# A minibinder for a DsrE/DsrF-like family protein

The target, a DsrE/DsrF-like family protein from Glutamicibacter creatinolyticus (possibly one domain of it): MSEQRTGQARTVVLHASDKVQDVQRAIDSARRLGEAFEGVRVRIIINGQALDAATGLRPDRLPPETTVGVCAVGLANRGIDAAQLPAGIQVVPAAPIAIAQEQFAGAAYVRL

The starting binder, 70 residues long: SDEELYEGLRLHRRKLREDLRKLRRELREAERSGADSEEIRRRIRNRRSDIRWVEEFMREAERAMAAAAS

Predicted complex (target, then binder):
């Protein structure tokens, strides 16, 4: 029974790119989304200057149903070794591609 | 599929362009009021950079679709 579609945009992509502080802003937003809505999955995608915050992430302290992907191209451009990332952080080949895939699948997109 | 990726990239480019238009309006307001605009200018540069990336990936997807059709 495909009785409801309220979860069609249940994924929210939070894009942290402009500043290091955007990563914590994204985490705070994910927490608020989880409090405001049931059944929301949040994917935080990090590229650009915000990548400098990636090695300090605490995946075990992320809000429920929240995942983090970091841009492989951005890591290489900034000289950040993927091996330095905390376990549980996904490395995506390129942030625009990951975002495109999520948006095609119906995700809401928010740039921090 | 390459077609799905291309469409997703088009959607992302649209969102970036919308954001860029908003940032350009903010820039004009800051300039008119004499407020500091450096952060707004940096955000504009970042959006333009992201759009270049998206368009590069769109071209790659187009080439892949053309190759599969030959």
């Amino acid at each position: 029974m495909s009785e409801q579609r309220t979860g069609q945009a249940r994924t929210v992509v939070l894009h942290a790119s402009d500043k290091v502080q955007d990563v914590q802003r994204a985490i705070d937003s994910a927490r608020r989304l989880g409090e405001a809505f049931e059944g929301v999955r949040v994917r935080i995608i990090i590229n650009g200057q915000a990548l400098d915050a990636a090695t300090g992430l605490r995946p075990d302290r992320l809000p429920p149903e929240t995942t983090v992907g970091v841009c492989a191209v951005g890591l290489a451009n900034r000289g950040i070794d993927a091996a330095q990332l905390p376990a549980g952080i996904q490395v995506v080949p390129a942030a625009p591609i990951a975002i495109a895939q999520e948006q095609f699948a119906g995700a809401a997109y928010v740039r921090l | 599929s390459d077609e799905e990726l291309y469409e997703g990239l088009r959607l992302h480019r649209r969102k970036l362009r919308e954001d860029l238009r908003k940032l350009r309006r903010e820039l004009r307001e800051a300039e008119r009021s004499g407020a500091d605009s450096e952060e707004i200018r940096r955000r504009i540069r970042n959006r333009r950079s992201d759009i270049r990336w998206v368009e590069e990936f769109m071209r790659e997807a187009e080439r892949a679709m053309a190759a599969a059709a030959s």

The site on the target has a largely nonpolar stretch formed by Val73, Ala94, Pro96, Ile97, Ile99, Ala100 and Phe104, with Gln103 and Tyr109 alongside. It also has a charged region that includes Asp18, Lys19 and Arg111. In the starting design, the binder's first helix lies along the nonpolar stretch and reaches Tyr109. Its second helix presents polar side chains to the charged region, then Trp53 and Phe57 to the surface around target Pro96.

All structures here are computed, as is every verdict on whether binding rises, falls or holds, and nothing is measured. Each mutant is built from the current lead, the best design up to that point, and compared with it.

## 1. p.Asn46Met

Modeling suggests that p.Asn46Met greatly loosens binding relative to the starting design. Binder Asn46, in the second helix, forms a hydrogen bond with target Asp18. Methionine is longer and has no donor to offer a carboxylate, so losing that bond is a plausible cause, although the mutant cannot be placed reliably on the target. Asn46 stays.

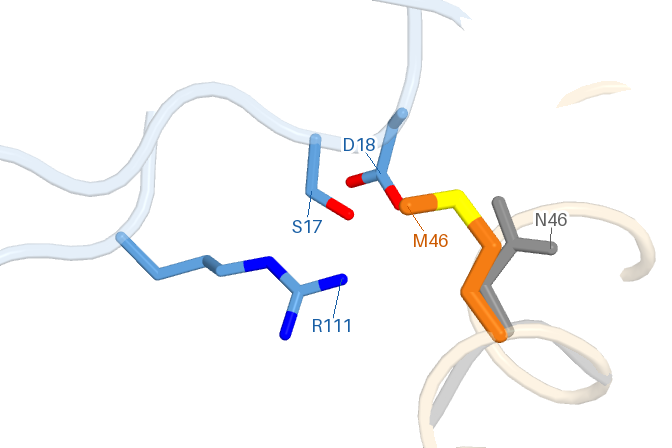
The p.Asn46Met mutant laid onto the earlier pose near target Ser17, Asp18 and Arg111, with the old side chain gray, the new one orange and target residues blue. In every panel, a dashed line is a polar contact in that particular model; only those that persist from model to model count as bonds in the text.

## 2. p.Arg42Gln, p.Arg43Tyr and p.Phe57Gln

Taken together, p.Arg42Gln, p.Arg43Tyr and p.Phe57Gln appear to disfavor binding in the prediction. All three lie in the binder's second helix. Arg42 donates a hydrogen bond to the backbone of target Asp18, Arg43 forms a salt bridge with its side chain, and Phe57 rests against target Ala94, Pro96 and Ile97.

The mutant gives up two positive charges near an aspartate and puts a polar amide on a nonpolar patch. Either could hurt, but its binding geometry is uncertain and the effects cannot be separated. None of the replacements is kept.

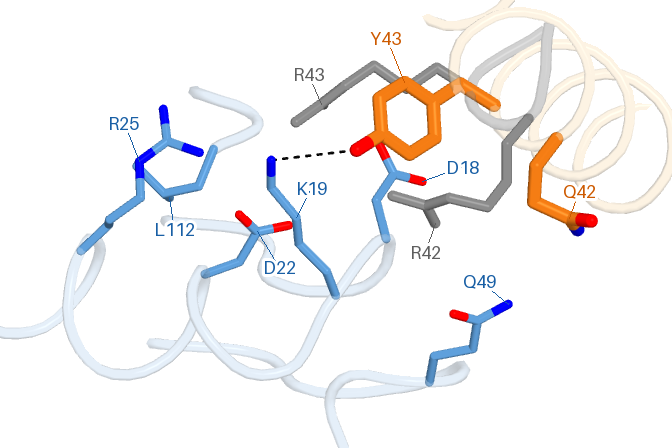
Replacements p.Arg43Tyr and p.Arg42Gln, with target residues including Asp18, Lys19, Arg25 and Leu112.

## 3. p.Glu4Ile, p.Asn46Asp and p.Phe57Trp

Introduced into this binder, p.Glu4Ile, p.Asn46Asp and p.Phe57Trp are a major setback for predicted binding. Binder Glu4, early in the first helix, lies against target Phe104, and isoleucine makes this position branched and nonpolar. Aspartate at 46 turns a hydrogen-bond partner of target Asp18 into a like charge, while tryptophan at 57 needs more room beside target Pro96.

Repulsion from Asp18 is a reasonable suspect, but no dependable complex emerges to single out a cause. The starting design remains the current lead.

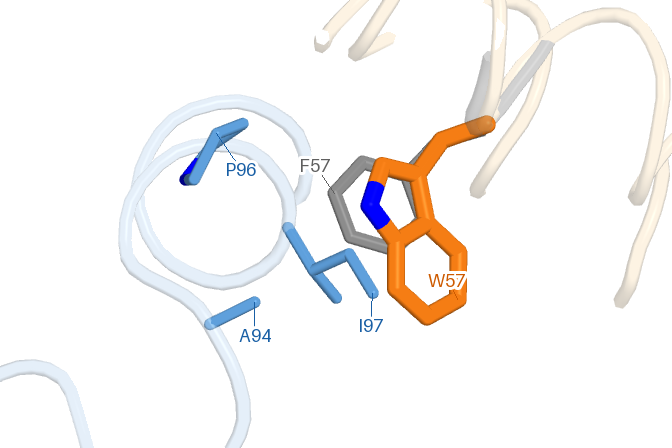
Replacement p.Phe57Trp, laid onto the earlier pose beside target Ala94, Pro96 and Ile97.

## 4. p.His12Phe, p.Lys15Asn and p.Arg43Ala

After p.His12Phe, p.Lys15Asn and p.Arg43Ala, the binder is predicted to bind much more tightly. In the first helix, Phe12 keeps the histidine's contacts with target Pro96, Ile99 and Tyr109, along with the backbone hydrogen bond to Gln103, and also reaches target His15. A nonpolar ring probably suits these surroundings better. Binder Asn15 touches target Tyr109 as the lysine does and adds a hydrogen bond to Gln103.

Ala43 only grazes target Asp18. It gives up the arginine's salt bridge there and a hydrogen bond to the backbone of target Leu112, but it also removes a positive charge from beside target Lys19 and Arg25. The gain belongs to the three replacements as a set, and all are carried into the new lead.

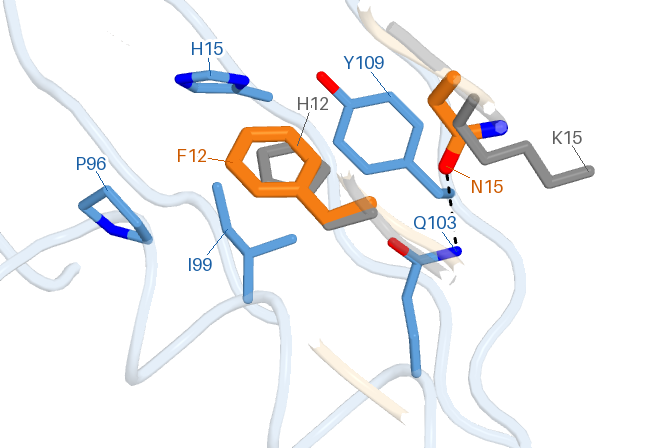
Replacements p.His12Phe and p.Lys15Asn among target His15, Pro96, Ile99, Gln103 and Tyr109.

## 5. p.Arg47Leu

The predicted effect of p.Arg47Leu on binding is strongly detrimental. Binder Arg47, in the second helix, forms a salt bridge with target Asp18 and lies against target Arg111 despite their like charges. Leucine cannot pair with the aspartate, and the mutant has no well-defined position on the target. The salt bridge seems to be worth more than any relief from repulsion, and Arg47 is retained.

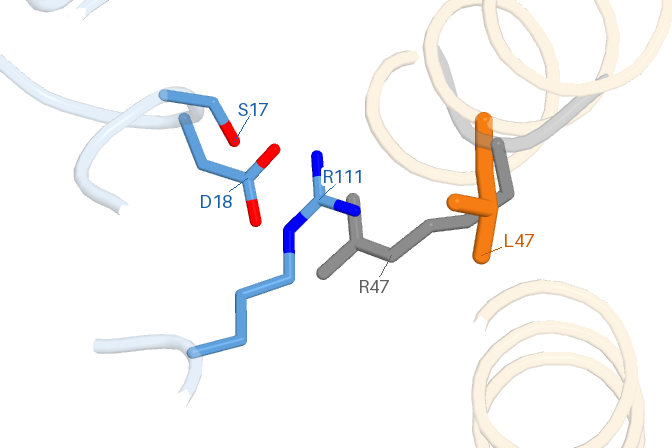
Replacement p.Arg47Leu, laid onto the earlier pose near target Ser17, Asp18 and Arg111.

## 6. p.Leu11Met, p.Phe12Thr and p.Asp19Gln

For p.Leu11Met, p.Phe12Thr and p.Asp19Gln, the predicted call is sharply reduced binding. In the current lead's first helix, Leu11 leans on target Gln103, Phe12 meets four target side chains, and Asp19 just reaches target Arg111.

Threonine is too small to cover what the phenyl ring covers, methionine is more flexible than leucine, and glutamine removes a charge complementary to Arg111. Any of these may contribute, and the modeled arrangement is too uncertain to choose among them. All three are dropped.

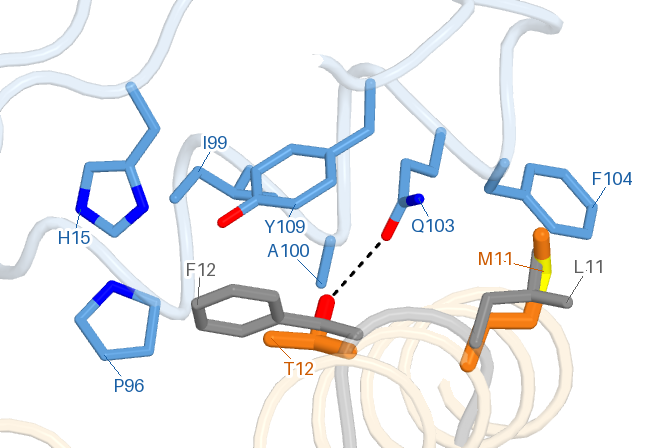
Replacements p.Phe12Thr and p.Leu11Met, with target residues including His15, Pro96, Ile99, Gln103 and Tyr109.

## 7. p.Asn15Tyr

The modeling suggests that p.Asn15Tyr, versus the current lead, loosens binding considerably. Binder Asn15 uses a short amide to hydrogen-bond with target Gln103 while touching Tyr109. Tyrosine can form hydrogen bonds too, but its hydroxyl sits at the far end of a rigid ring and probably cannot take the amide's place. No trustworthy complex is available to check this, and Asn15 stays.

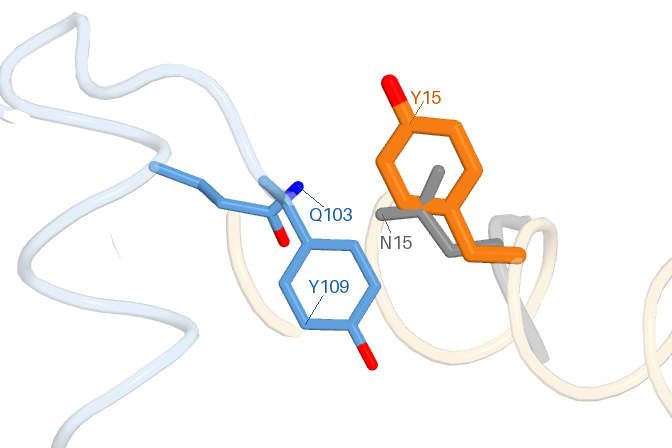
Replacement p.Asn15Tyr beside target Gln103 and Tyr109.

## 8. p.Glu7Val

Taken on its own, p.Glu7Val appears to favor binding in the model. Position 7 of the binder's first helix contacts target Phe104 both before and after the replacement. The partner is unchanged, so the likely benefit is chemical: a compact hydrocarbon side chain suits an aromatic ring better than a carboxylate that prefers water. Val7 joins the current lead.

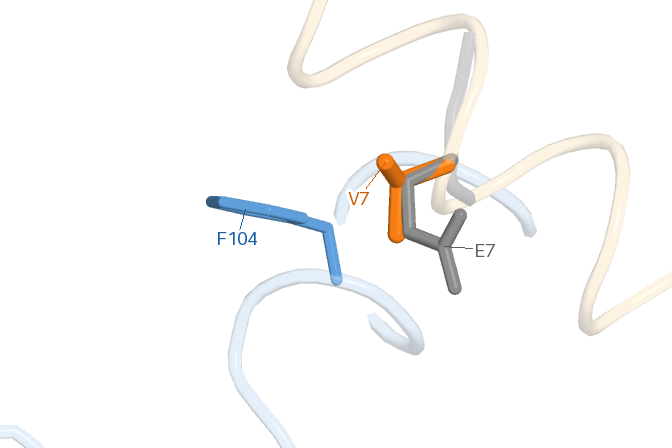
Replacement p.Glu7Val next to target Phe104.

## 9. p.Asn15Met

Introduced into the current lead, p.Asn15Met is a large setback for computed binding. Methionine could in principle lie against target Tyr109, but it is a poor substitute for the binder's asparagine in hydrogen bonding to target Gln103. As with tyrosine, the mutant's placement is unresolved, so a flexible nonpolar chain seems no better suited here than a large ring. The replacement is discarded.

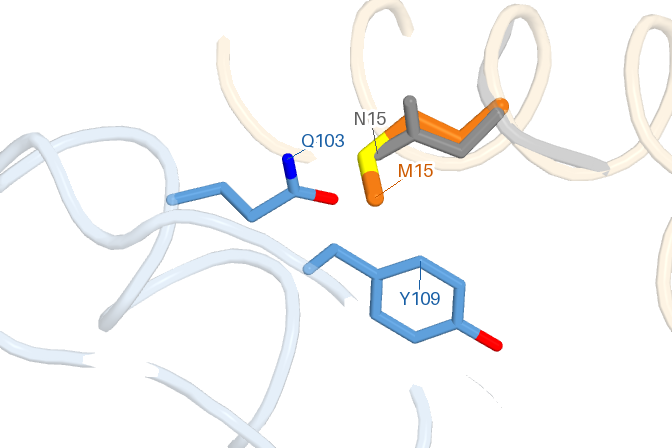
Replacement p.Asn15Met, laid onto the earlier pose by target Gln103 and Tyr109.

## 10. p.Leu11His

After p.Leu11His, the binder is expected to bind far more loosely. Binder His11 still lies against target Gln103, just as leucine does, so the contacts do not explain the loss. Histidine is more polar, flatter and less inclined to form a helix, any of which might matter. Leu11 is kept.

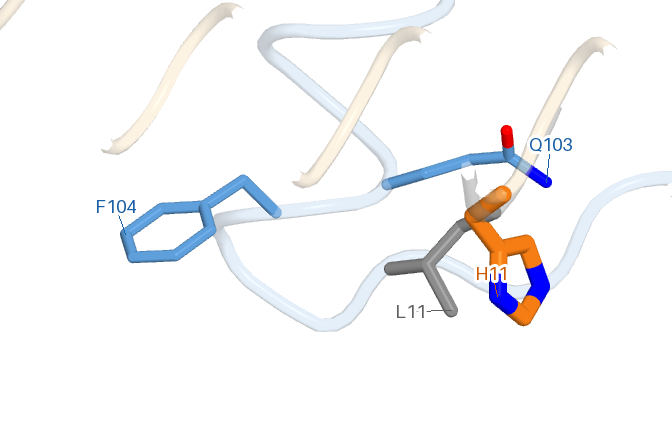
Replacement p.Leu11His near target Gln103 and Phe104.

## 11. p.Gly8Val

The computed effect of p.Gly8Val on binding is severely detrimental. Binder Gly8, in the first helix, makes only glancing contact with target Ala100, Gln103 and Phe104. That could look like a gap to fill, but glycine may be what lets the helix approach so closely, and a branched side chain could push it away. The mutant yields no reliable complex in which to confirm crowding. Gly8 stays.

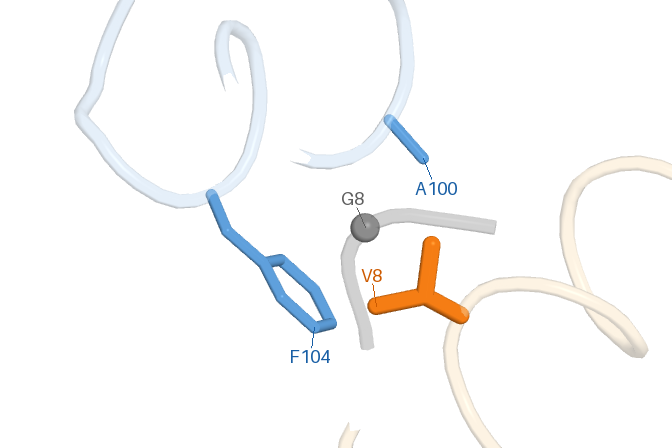
Replacement p.Gly8Val facing target Ala100 and Phe104.

## 12. p.Asn15Ala

The predicted call for p.Asn15Ala is greatly reduced binding. Binder Ala15 keeps the contact with target Tyr109 but loses the hydrogen bond to Gln103. Because alanine is small, excess bulk cannot be the problem here. Together with the tyrosine and methionine mutants, this points to a well-placed hydrogen bond as the value of Asn15, which remains in the current lead.

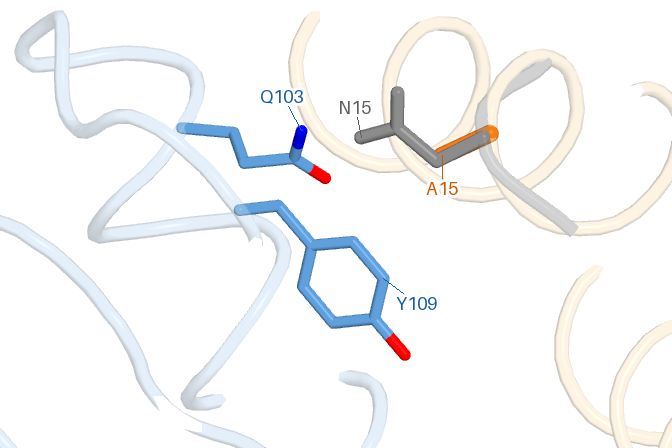
Replacement p.Asn15Ala with target Gln103 and Tyr109.

## 13. p.Glu4Ala

The modeled complex suggests that p.Glu4Ala loosens binding substantially. Binder residue 4 touches target Phe104 as either glutamate or alanine, so the contacts leave the result unexplained. Glutamate may cover more of the ring, or its charge may stabilize the start of the helix. Although it shares a target partner with position 7, this position does not benefit from a small nonpolar residue in the same way, and Glu4 is retained.

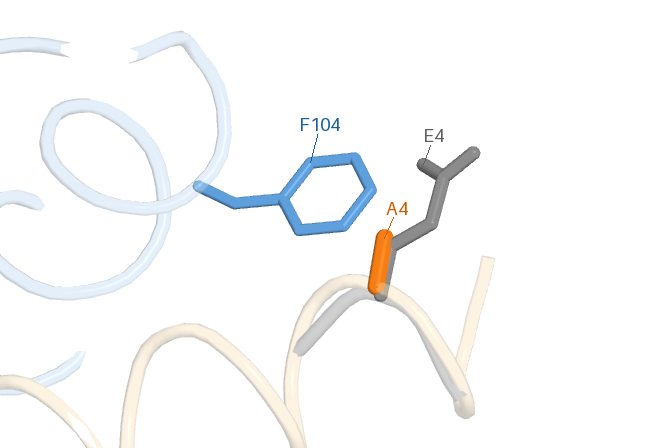
Replacement p.Glu4Ala next to target Phe104.

## 14. p.Leu11Gln, p.Leu16Phe and p.Phe57Tyr

As a group, p.Leu11Gln, p.Leu16Phe and p.Phe57Tyr appear to disfavor binding strongly in the prediction. Glutamine puts a polar group where binder Leu11 meets target Gln103. Phenylalanine enlarges binder residue 16, which only brushes target Arg111, and tyrosine adds a hydroxyl to the ring resting on target Ala94, Pro96 and Ile97.

The loss agrees with the earlier polar replacement at position 11, but with three changes and an uncertain geometry it cannot be assigned to one. The current lead is unchanged.

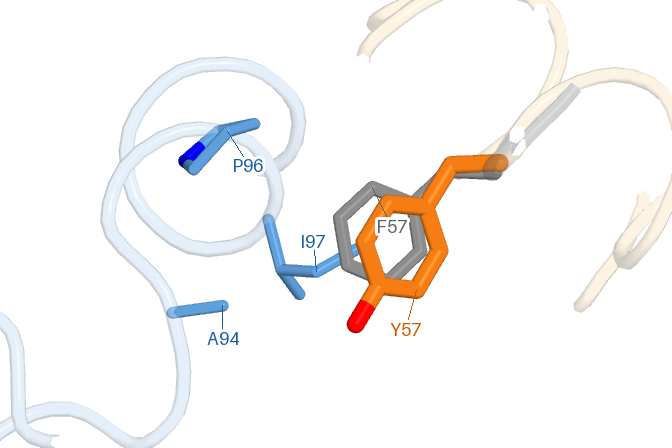
Replacement p.Phe57Tyr, laid onto the earlier pose against target Ala94, Pro96 and Ile97.

## 15. p.Val7Thr, p.Leu11Trp and p.Phe12Ile

Introduced together, p.Val7Thr, p.Leu11Trp and p.Phe12Ile are a heavy setback for predicted binding. All three alter the binder's first helix. Threonine brings a hydroxyl to the contact with target Phe104, tryptophan adds bulk at target Gln103, and isoleucine removes the ring that meets target Pro96, Ile99 and Tyr109.

The set remains largely hydrophobic, which hints that shape matters too, though the mutant is not modeled firmly enough to show where the fit suffers. None is carried forward.

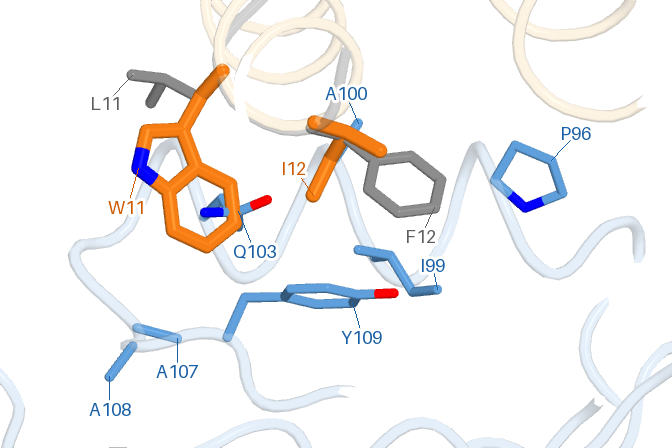
Replacements p.Phe12Ile and p.Leu11Trp, laid onto the earlier pose near target residues including Pro96, Ile99, Gln103 and Tyr109.

## 16. p.Ala43Val

After p.Ala43Val, the binder is predicted to bind more tightly. In the second helix, alanine's marginal contact with target Asp18 becomes a fuller one with valine. The two extra methyl groups probably fill spare room without restoring the positive charge that the original arginine places near target Lys19 and Arg25. Val43 enters the current lead.

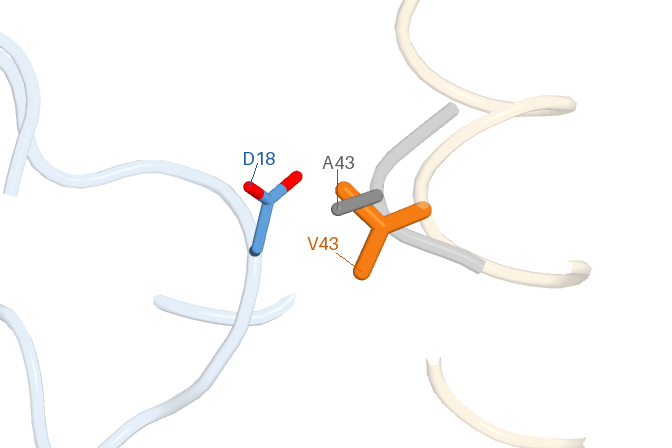
Replacement p.Ala43Val beside target Asp18.

## 17. p.Arg47Glu

The predicted effect of p.Arg47Glu on binding is highly detrimental. Binder Glu47 still lies against target Arg111, but it forms no salt bridge there and the one to target Asp18 is gone. Two other contacts also disappear: binder Phe12 with target His15, and binder Val43 with Asp18.

Leucine and glutamate both remove the like charge beside Arg111 and both fare poorly, which suggests that pairing with Asp18 is this position's main job. Arg47 stays.

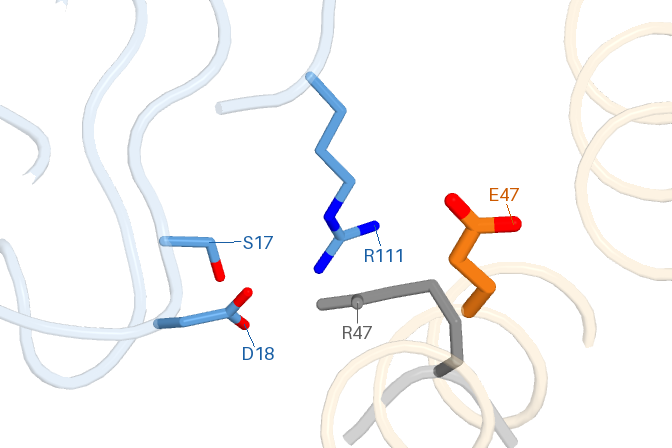
Replacement p.Arg47Glu among target Ser17, Asp18 and Arg111.

## The final design

The best design overall is mutant 16: SDEELYVGLRLFRRNLREDLRKLRRELREAERSGADSEEIRRVIRNRRSDIRWVEEFMREAERAMAAAAS

It differs from the start by p.Glu7Val, p.His12Phe, p.Lys15Asn and p.Arg43Val. It is predicted to bind much better than the starting design, and its interface is modeled with confidence.

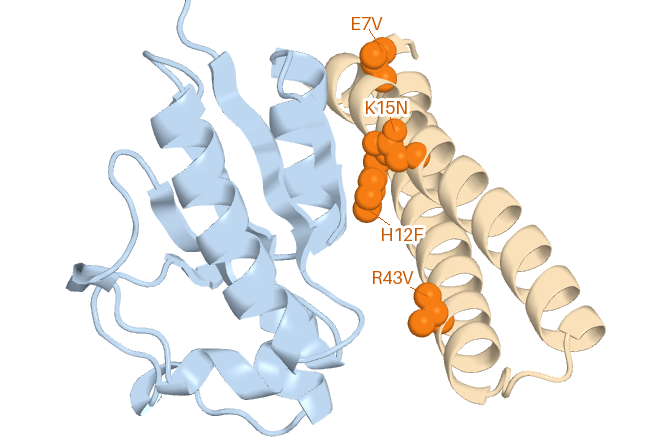
The whole final complex, with the target pale blue, the binder pale orange and the side chains that differ from the start shown as orange spheres.

## What the target wants from a binder

Along the binder's first helix, the predictions favor close nonpolar contact and one well-placed amide. Val7 suits target Phe104, Leu11 lies on Gln103, and Asn15 hydrogen-bonds to Gln103 beside Tyr109. Phe12 spans target His15, Pro96, Ile99 and Tyr109, although it is only ever changed alongside other residues. Glu4 and Gly8 are best left in place.

In the charged region, the predictions favor surrounding target Asp18 with a salt bridge from binder Arg47, a hydrogen bond from Asn46 and a compact, uncharged Val43. In the final model, binder Arg42 also bonds to the Asp18 backbone, and Asp19 and Asp50 pair with target Arg111. Binder Leu5, Leu9, Trp53 and Phe57 cover the nonpolar surface around target Pro96, Ile97 and Ala100. None of these supporting residues is tested alone.

The predictions argue against removing the polar partners of target Asp18 at binder positions 46 and 47, trading away the amide at 15, putting a branched side chain at 8, using histidine at 11 or trimming residue 4 to alanine. They favor modest nonpolar side chains at 7 and 43, with the hydrogen bonds at 15 and 46 and the salt bridge at 47 left intact.